# Shaping a nanobody against Clostridium CheW

The surface this nanobody covers on CheW, a chemotaxis protein from Clostridium, is built mostly from beta strands, with a little helix and loop alongside. It offers a mix of hydrophobic side chains, charged groups and backbone available for hydrogen bonding.

The CheW sequence, which may be one domain of the protein: MQVVVFSIEKSYFAINTNIVQSIDNTMRITRVPRSSKFIKGLINIRGSIKTLVNINLILDVAENSPKENIIILSLKEEDIAIEVDFVKEVLEIKEKDVEALDECDKDYMLGVLRRNNNLITVLDMEKLIQNII

The starting nanobody: EVQVVESGGGLVQPGGSLRLSCAASGFTSSSGNYNIAWYRQAPGNQHERVAIIKDDGSTEYPDSVKGRFTISRDNAKNTGYLQMNSLKSEDTAVYYCAREEPYEGTPITRNYWGQGTQVTVSS

Predicted structure:
Amino acid sequence: MQVVVFSIEKSYFAINTNIVQSIDNTMRITRVPRSSKFIKGLINIRGSIKTLVNINLILDVAENSPKENIIILSLKEEDIAIEVDFVKEVLEIKEKDVEALDECDKDYMLGVLRRNNNLITVLDMEKLIQNII
Amino acid sequence: EVQVVESGGGLVQPGGSLRLSCAASGFTSSSGNYNIAWYRQAPGNQHERVAIIKDDGSTEYPDSVKGRFTISRDNAKNTGYLQMNSLKSEDTAVYYCAREEPYEGTPITRNYWGQGTQVTVSS
Repeated sequence: MQVVVFSIEKSYFAINTNIVQSIDNTMRITRVPRSSKFIKGLINIRGSIKTLVNINLILDVAENSPKENIIILSLKEEDIAIEVDFVKEVLEIKEKDVEALDECDKDYMLGVLRRNNNLITVLDMEKLIQNII
Repeated sequence: EVQVVESGGGLVQPGGSLRLSCAASGFTSSSGNYNIAWYRQAPGNQHERVAIIKDDGSTEYPDSVKGRFTISRDNAKNTGYLQMNSLKSEDTAVYYCAREEPYEGTPITRNYWGQGTQVTVSS
């Protein structure tokens, strides 16, 4: 399986490439008054308007690092965007390399991948976003 | 840091011409394995791709600009160009350049684009 590896606040995460449309550089965000706190705003991706979801807030992490990349995701209900610090790489991995988390109550955390002294949390973005939007 | 910057926009009369430039910097790859595309968006309208030049040199244009617009690239300068001739009022828009690179071994594209350059065609 292939995953996109990205960074948020010195932590690494991975998502399956099958839900990824594109990886773009960062761009201007249009704020939406009175939207959910999990909505960072709207972005215009070459004329297509995408809802930008605040991934830092959903993961309960601070936002101290600059954002370099936007990842466009094809989810069941709608396409969305997330803003990440940077995209590190696209990896080919084996499902057996993803170590399941014992006693994890977060259904969006599929497991952990160990790579080059880095711990990479594998996410199910569909489940992560399902109850927010 | 990788950047793409559009330039060459401005005000022009109908029937006039403009040449847009798309300068890329901060790339470490010497490969020409990427596409350059130009998009435009007028207020209240949908995004429209007006030209693409692929890594093999082939080009595509929609009927709305075919015969009037010409895309080209200079890989040595990391620069793409859009020559726009016989401009019409309906060509008024913000024009965006995109550098579209594939991730090797995936259907995913990595896209770099700038903030756009305004083109206004008015009498």

All structures and binding effects here come from computation, with nothing measured at the bench. Residues are numbered sequentially along each chain, not by an antibody scheme.

At the start, the nanobody's CDR3 loop makes backbone hydrogen bonds with CheW's Ile23 and Asn25, while its framework rests against CheW's Arg46. Each mutant is made from the best design so far, called the parent, and compared with it.

## Asn111Glu

With Asn111Glu in CDR3, predicted binding is far weaker. The parent's asparagine pairs its backbone with CheW's Ile23 and Asn25 and hydrogen-bonds to Asp24. Glutamate is longer and would bring a negative charge near that aspartate. This may contribute, but the mutant has no reliable pose to confirm it.

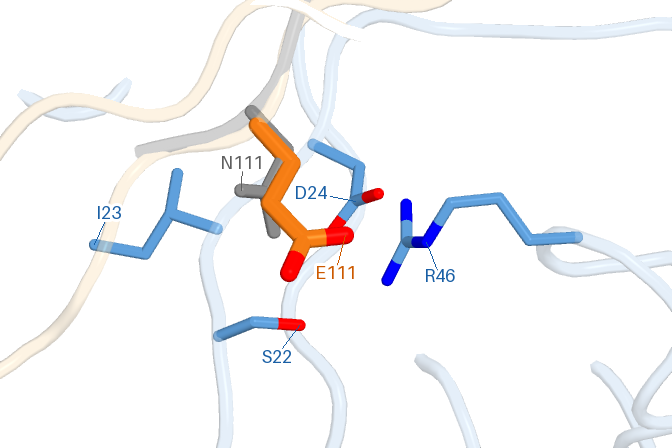
Asn111Glu laid onto the parent's pose, with the old side chain gray, the new one orange, and CheW's Ser22, Ile23, Asp24 and Arg46 blue. Throughout, dashed lines are the polar contacts of just the one model drawn; only those that persist from model to model count as bonds in the text.

## Tyr112Asn

Tyr112Asn, one step along CDR3, is a much poorer predicted binder. The tyrosine only grazes CheW's Asn25, yet without it the nanobody cannot be placed with confidence. So light a contact does not explain the loss, though the ring might support the loop's shape.

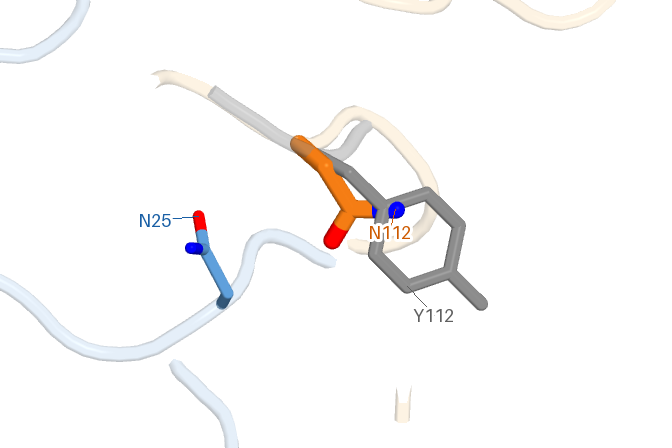
Tyr112Asn laid onto the parent's pose, beside CheW's Asn25.

## Ile108Leu

The CDR3 mutation Ile108Leu is predicted to be about neutral, so the parent stays. Isoleucine lies against CheW's Thr17, Val20 and Ile23, whereas leucine keeps only Thr17.

Changes elsewhere may cancel out. Among them, the nanobody's Thr109 loses its backbone bond with CheW's Ile23, while its Arg110 gains a bond to the backbone of CheW's Val87.

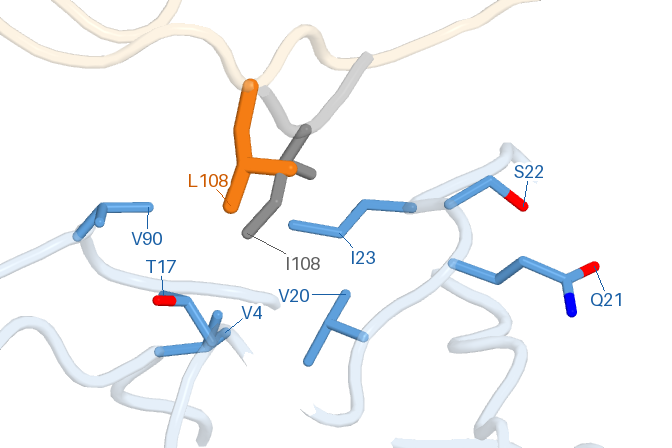
Ile108Leu among CheW's Thr17, Val20 and Ile23.

## Tyr103Leu

Tyr103Leu, also in CDR3, makes a better predicted binder and becomes the parent. Tyrosine touches CheW's Ile23 and Val90. Leucine touches only Val90, but the nanobody's Thr106 now meets that valine too. A smaller aliphatic side chain may let the loop settle more comfortably on this hydrophobic patch.

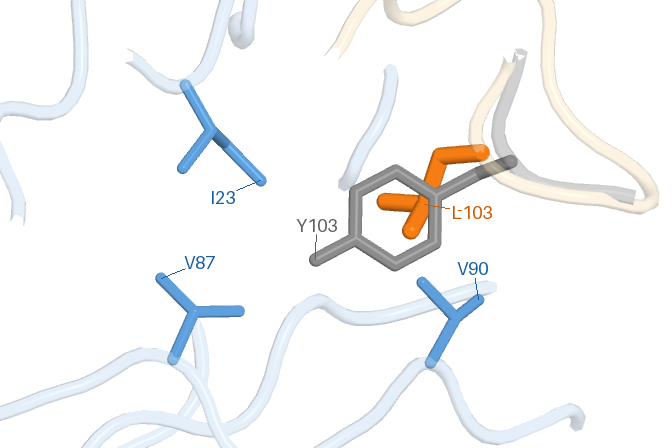
Tyr103Leu with CheW's Ile23, Val87 and Val90.

## Gly105Leu

Predicted binding is weaker with Gly105Leu. Both residues make a backbone hydrogen bond to CheW's Gln2, so the contacts give no reason. Glycine can adopt backbone angles that strain other residues, and CDR3 may need that freedom here.

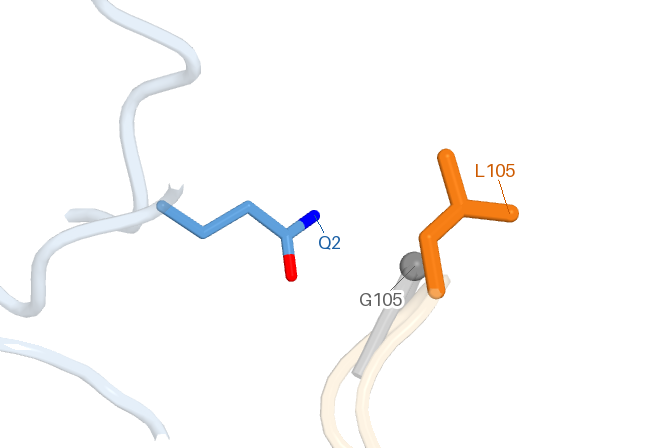
Gly105Leu next to CheW's Gln2.

## Asn111Asp

Asn111Asp is predicted to be strongly deleterious. The parent's hydrogen bonds to CheW's Ile23, Asp24 and Asn25 give way to an uncertain pose. Aspartate is nearly the same size as asparagine, which points to chemistry more than bulk: an amide that can donate hydrogen bonds becomes a carboxylate that cannot, right beside Asp24.

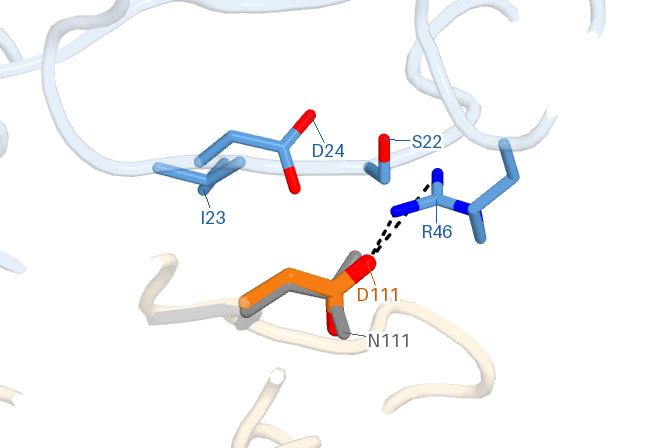
Asn111Asp with CheW's Ser22, Ile23, Asp24 and Arg46.

## Ile108Phe

Ile108Phe yields a far poorer predicted binder. In the current parent, isoleucine nestles among CheW's Thr17, Val20, Ser22 and Ile23, while the mutant finds no convincing placement. Phenylalanine is also hydrophobic, so the likely problem is fitting its large, rigid ring into this space.

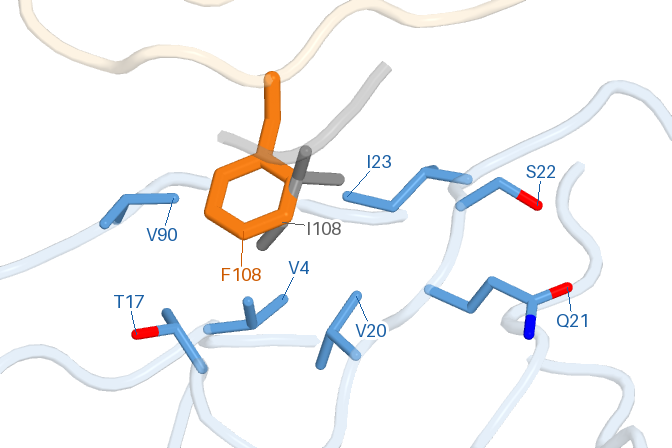
Ile108Phe among CheW's Thr17, Val20, Ser22 and Ile23.

## Thr106Val

Thr106Val leaves predicted binding essentially unchanged and is not kept. Replacing a hydroxyl with a methyl extends this CDR3 residue's contacts from CheW's Val90 to Gln2 and Thr17 as well. However, the nanobody's Leu103 loses touch with Val90, which may offset the gain.

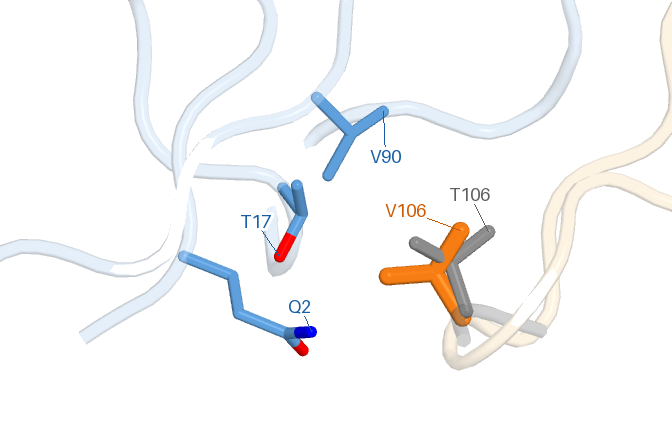
Thr106Val with CheW's Gln2, Thr17 and Val90.

## Asn111Gln

With Asn111Gln, predicted binding is much weaker. No trustworthy pose remains to show whether the bonds to CheW's Ile23, Asp24 and Asn25 survive. Glutamine is uncharged, so repulsion cannot account for every loss at this position. Its extra methylene may put the amide in the wrong place.

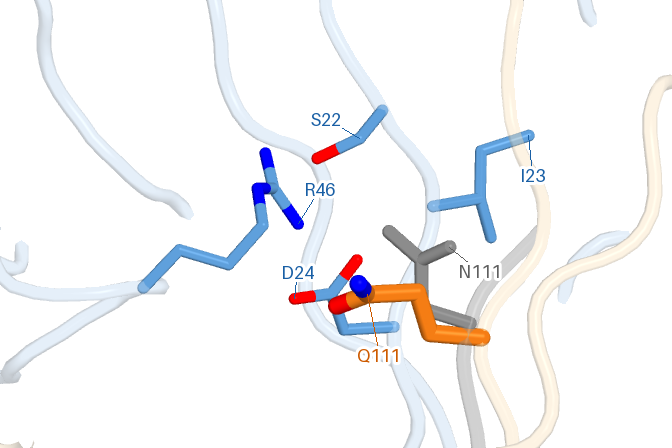
Asn111Gln beside CheW's Ser22, Ile23, Asp24 and Arg46.

## Asn111Phe

Asn111Phe is predicted to be roughly neutral, and asparagine stays. Phenylalanine keeps the backbone pairing with CheW's Ile23, gives up the hydrogen bonds to Asp24 and Asn25, and lies against Ser22, Asp24 and Arg46. The ring's broad surface may repay the lost bonds, suggesting that size alone is no obstacle here.

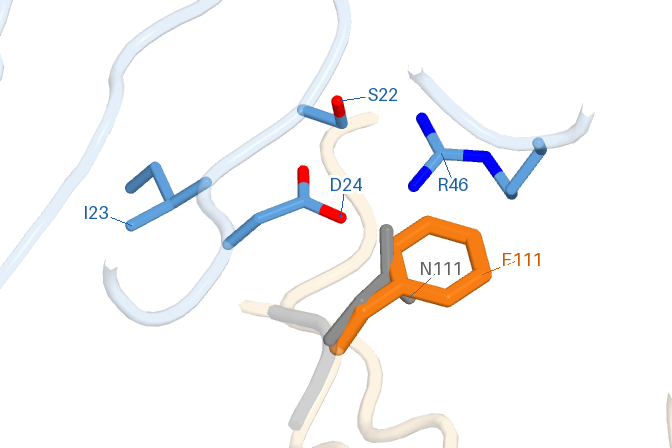
Asn111Phe with CheW's Ser22, Ile23, Asp24 and Arg46.

## Ile108Glu

The Ile108Glu mutant is a much poorer predicted binder. Isoleucine's contacts with CheW's Thr17, Val20, Ser22 and Ile23 are replaced by an ill-defined complex. Stripping water from a carboxylate is costly, and this uncharged patch probably offers little in return.

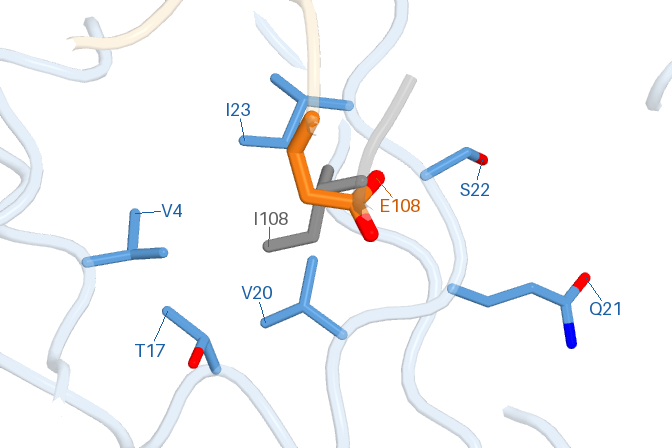
Ile108Glu among CheW's Thr17, Val20, Ser22 and Ile23.

## Ile108Leu on the Tyr103Leu parent

This time Ile108Leu is predicted to be beneficial, and it is carried forward. Leucine keeps isoleucine's contacts with CheW's Thr17 and Val20 but leaves Ser22 and Ile23.

Elsewhere in the nanobody, Leu103 reaches CheW's Val87, and Gln41 and Asn111 gain hydrogen bonds to the CheW backbone at Arg46 and Ile23, respectively. The nanobody's Tyr39 loses its contact with Arg46, and its Thr109 no longer pairs with Ile23.

Only Tyr103Leu separates this parent from the one in which the mutation is neutral, so the two leucines appear to cooperate.

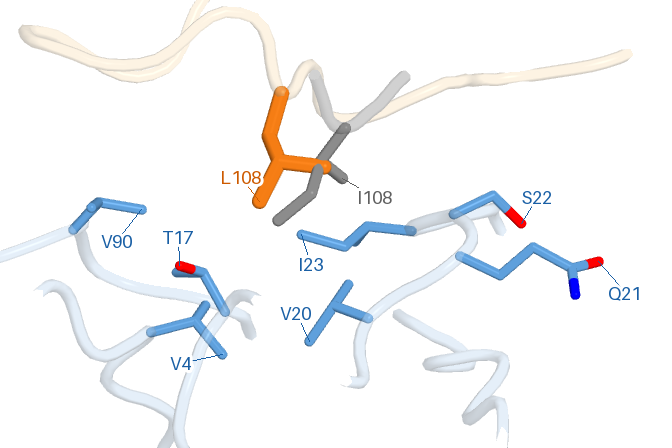
Ile108Leu with CheW's Thr17, Val20, Ile23 and Val90.

## Arg110Lys

Predicted binding is stronger with Arg110Lys, which joins the parent. Like arginine, this CDR3 lysine rests on CheW's Val87 and hydrogen-bonds to its backbone, but it also touches Ile23. The nanobody's Gln41 loses its bond to CheW's Arg46. Lysine's slimmer tip may fit better by the two hydrophobic residues while still supplying a hydrogen-bond donor.

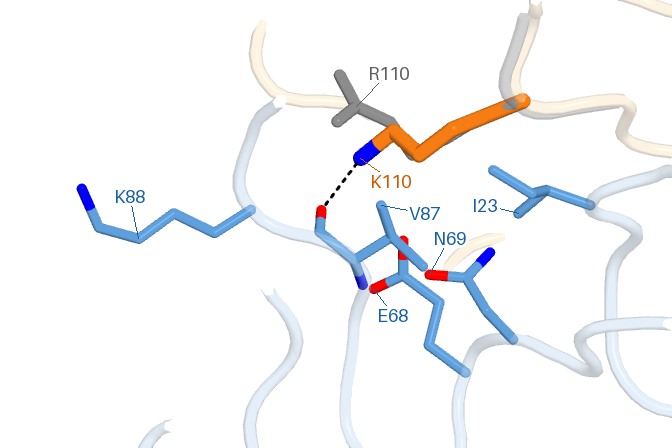
Arg110Lys with CheW's Ile23, Glu68, Asn69, Val87 and Lys88.

## Asn111Arg

Asn111Arg is predicted to be deleterious. Arginine preserves the backbone pairing with CheW's Ile23 and Asn25 but lacks the additional bond that asparagine now makes to the Ile23 backbone. That loss may explain the result, and a positive charge near CheW's Asp24 apparently does not make up for it.

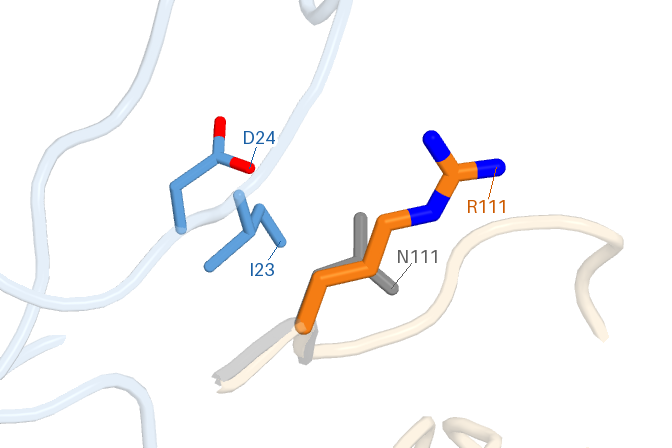
Asn111Arg beside CheW's Ile23 and Asp24.

## Lys110Ile

Lys110Ile gives a poorer predicted binder, so lysine stays. Isoleucine still touches CheW's Ile23 and Val87, but the hydrogen bond to the Val87 backbone disappears. The nanobody's Val2 and Tyr112 also lose their contacts with CheW's Glu68. Hydrophobic packing alone seems insufficient at this position.

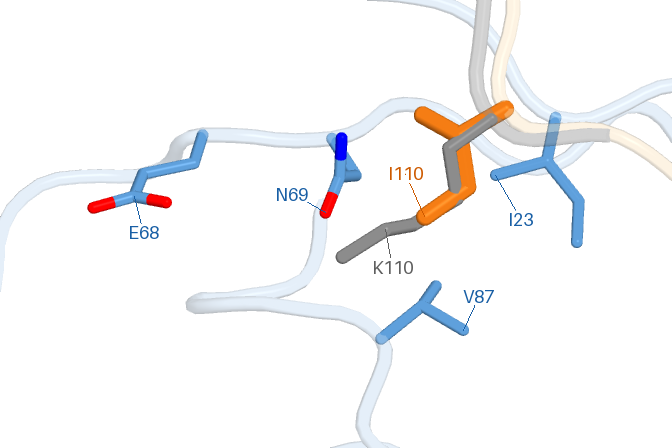
Lys110Ile with CheW's Ile23, Glu68, Asn69 and Val87.

## Tyr103Leu/Ile108Leu/Arg110Lys

The best design overall carries Tyr103Leu/Ile108Leu/Arg110Lys, all in CDR3. It is a far better predicted binder than the starting nanobody, and its interface is modelled with confidence.

Its sequence: EVQVVESGGGLVQPGGSLRLSCAASGFTSSSGNYNIAWYRQAPGNQHERVAIIKDDGSTEYPDSVKGRFTISRDNAKNTGYLQMNSLKSEDTAVYYCAREEPLEGTPLTKNYWGQGTQVTVSS

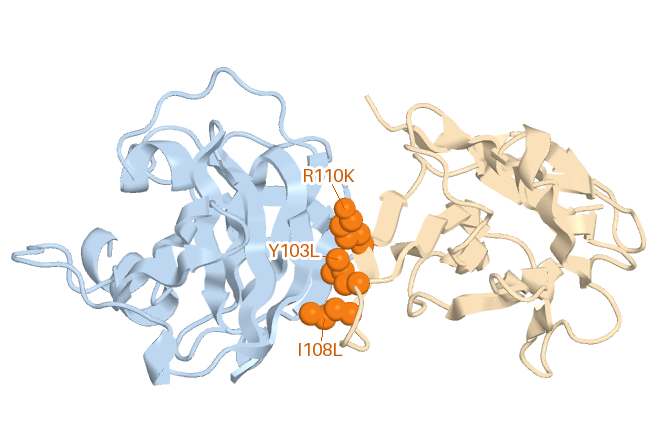
The final complex, with CheW pale blue, the nanobody pale orange and the Tyr103Leu/Ile108Leu/Arg110Lys side chains as orange spheres.

## What CheW wants from a binder

The predictions favor a CDR3 that pairs its backbone with CheW's Ile23 and Asn25 and covers the nearby hydrophobic surface with medium-sized aliphatic side chains. The nanobody's Leu103 suits CheW's Val87 and Val90 and, alongside it, Leu108 suits CheW's Thr17 and Val20. At nanobody position 110, lysine does best of those tried, combining packing with a hydrogen bond to the target's backbone.

They also favor keeping the nanobody's Gly105, Asn111 and Tyr112, although phenylalanine is tolerated at 111, as is valine at 106. In the final model, Tyr112 hydrogen-bonds to CheW's Glu68 and Asn69, and the framework's Trp113, never mutated here, bonds to CheW's Asp24 and Asn25.

The mutations to avoid most are glutamate, aspartate or glutamine at 111, phenylalanine or glutamate at 108, and asparagine at 112. Leucine at 105, isoleucine at 110 and arginine at 111 carry smaller but clear predicted costs.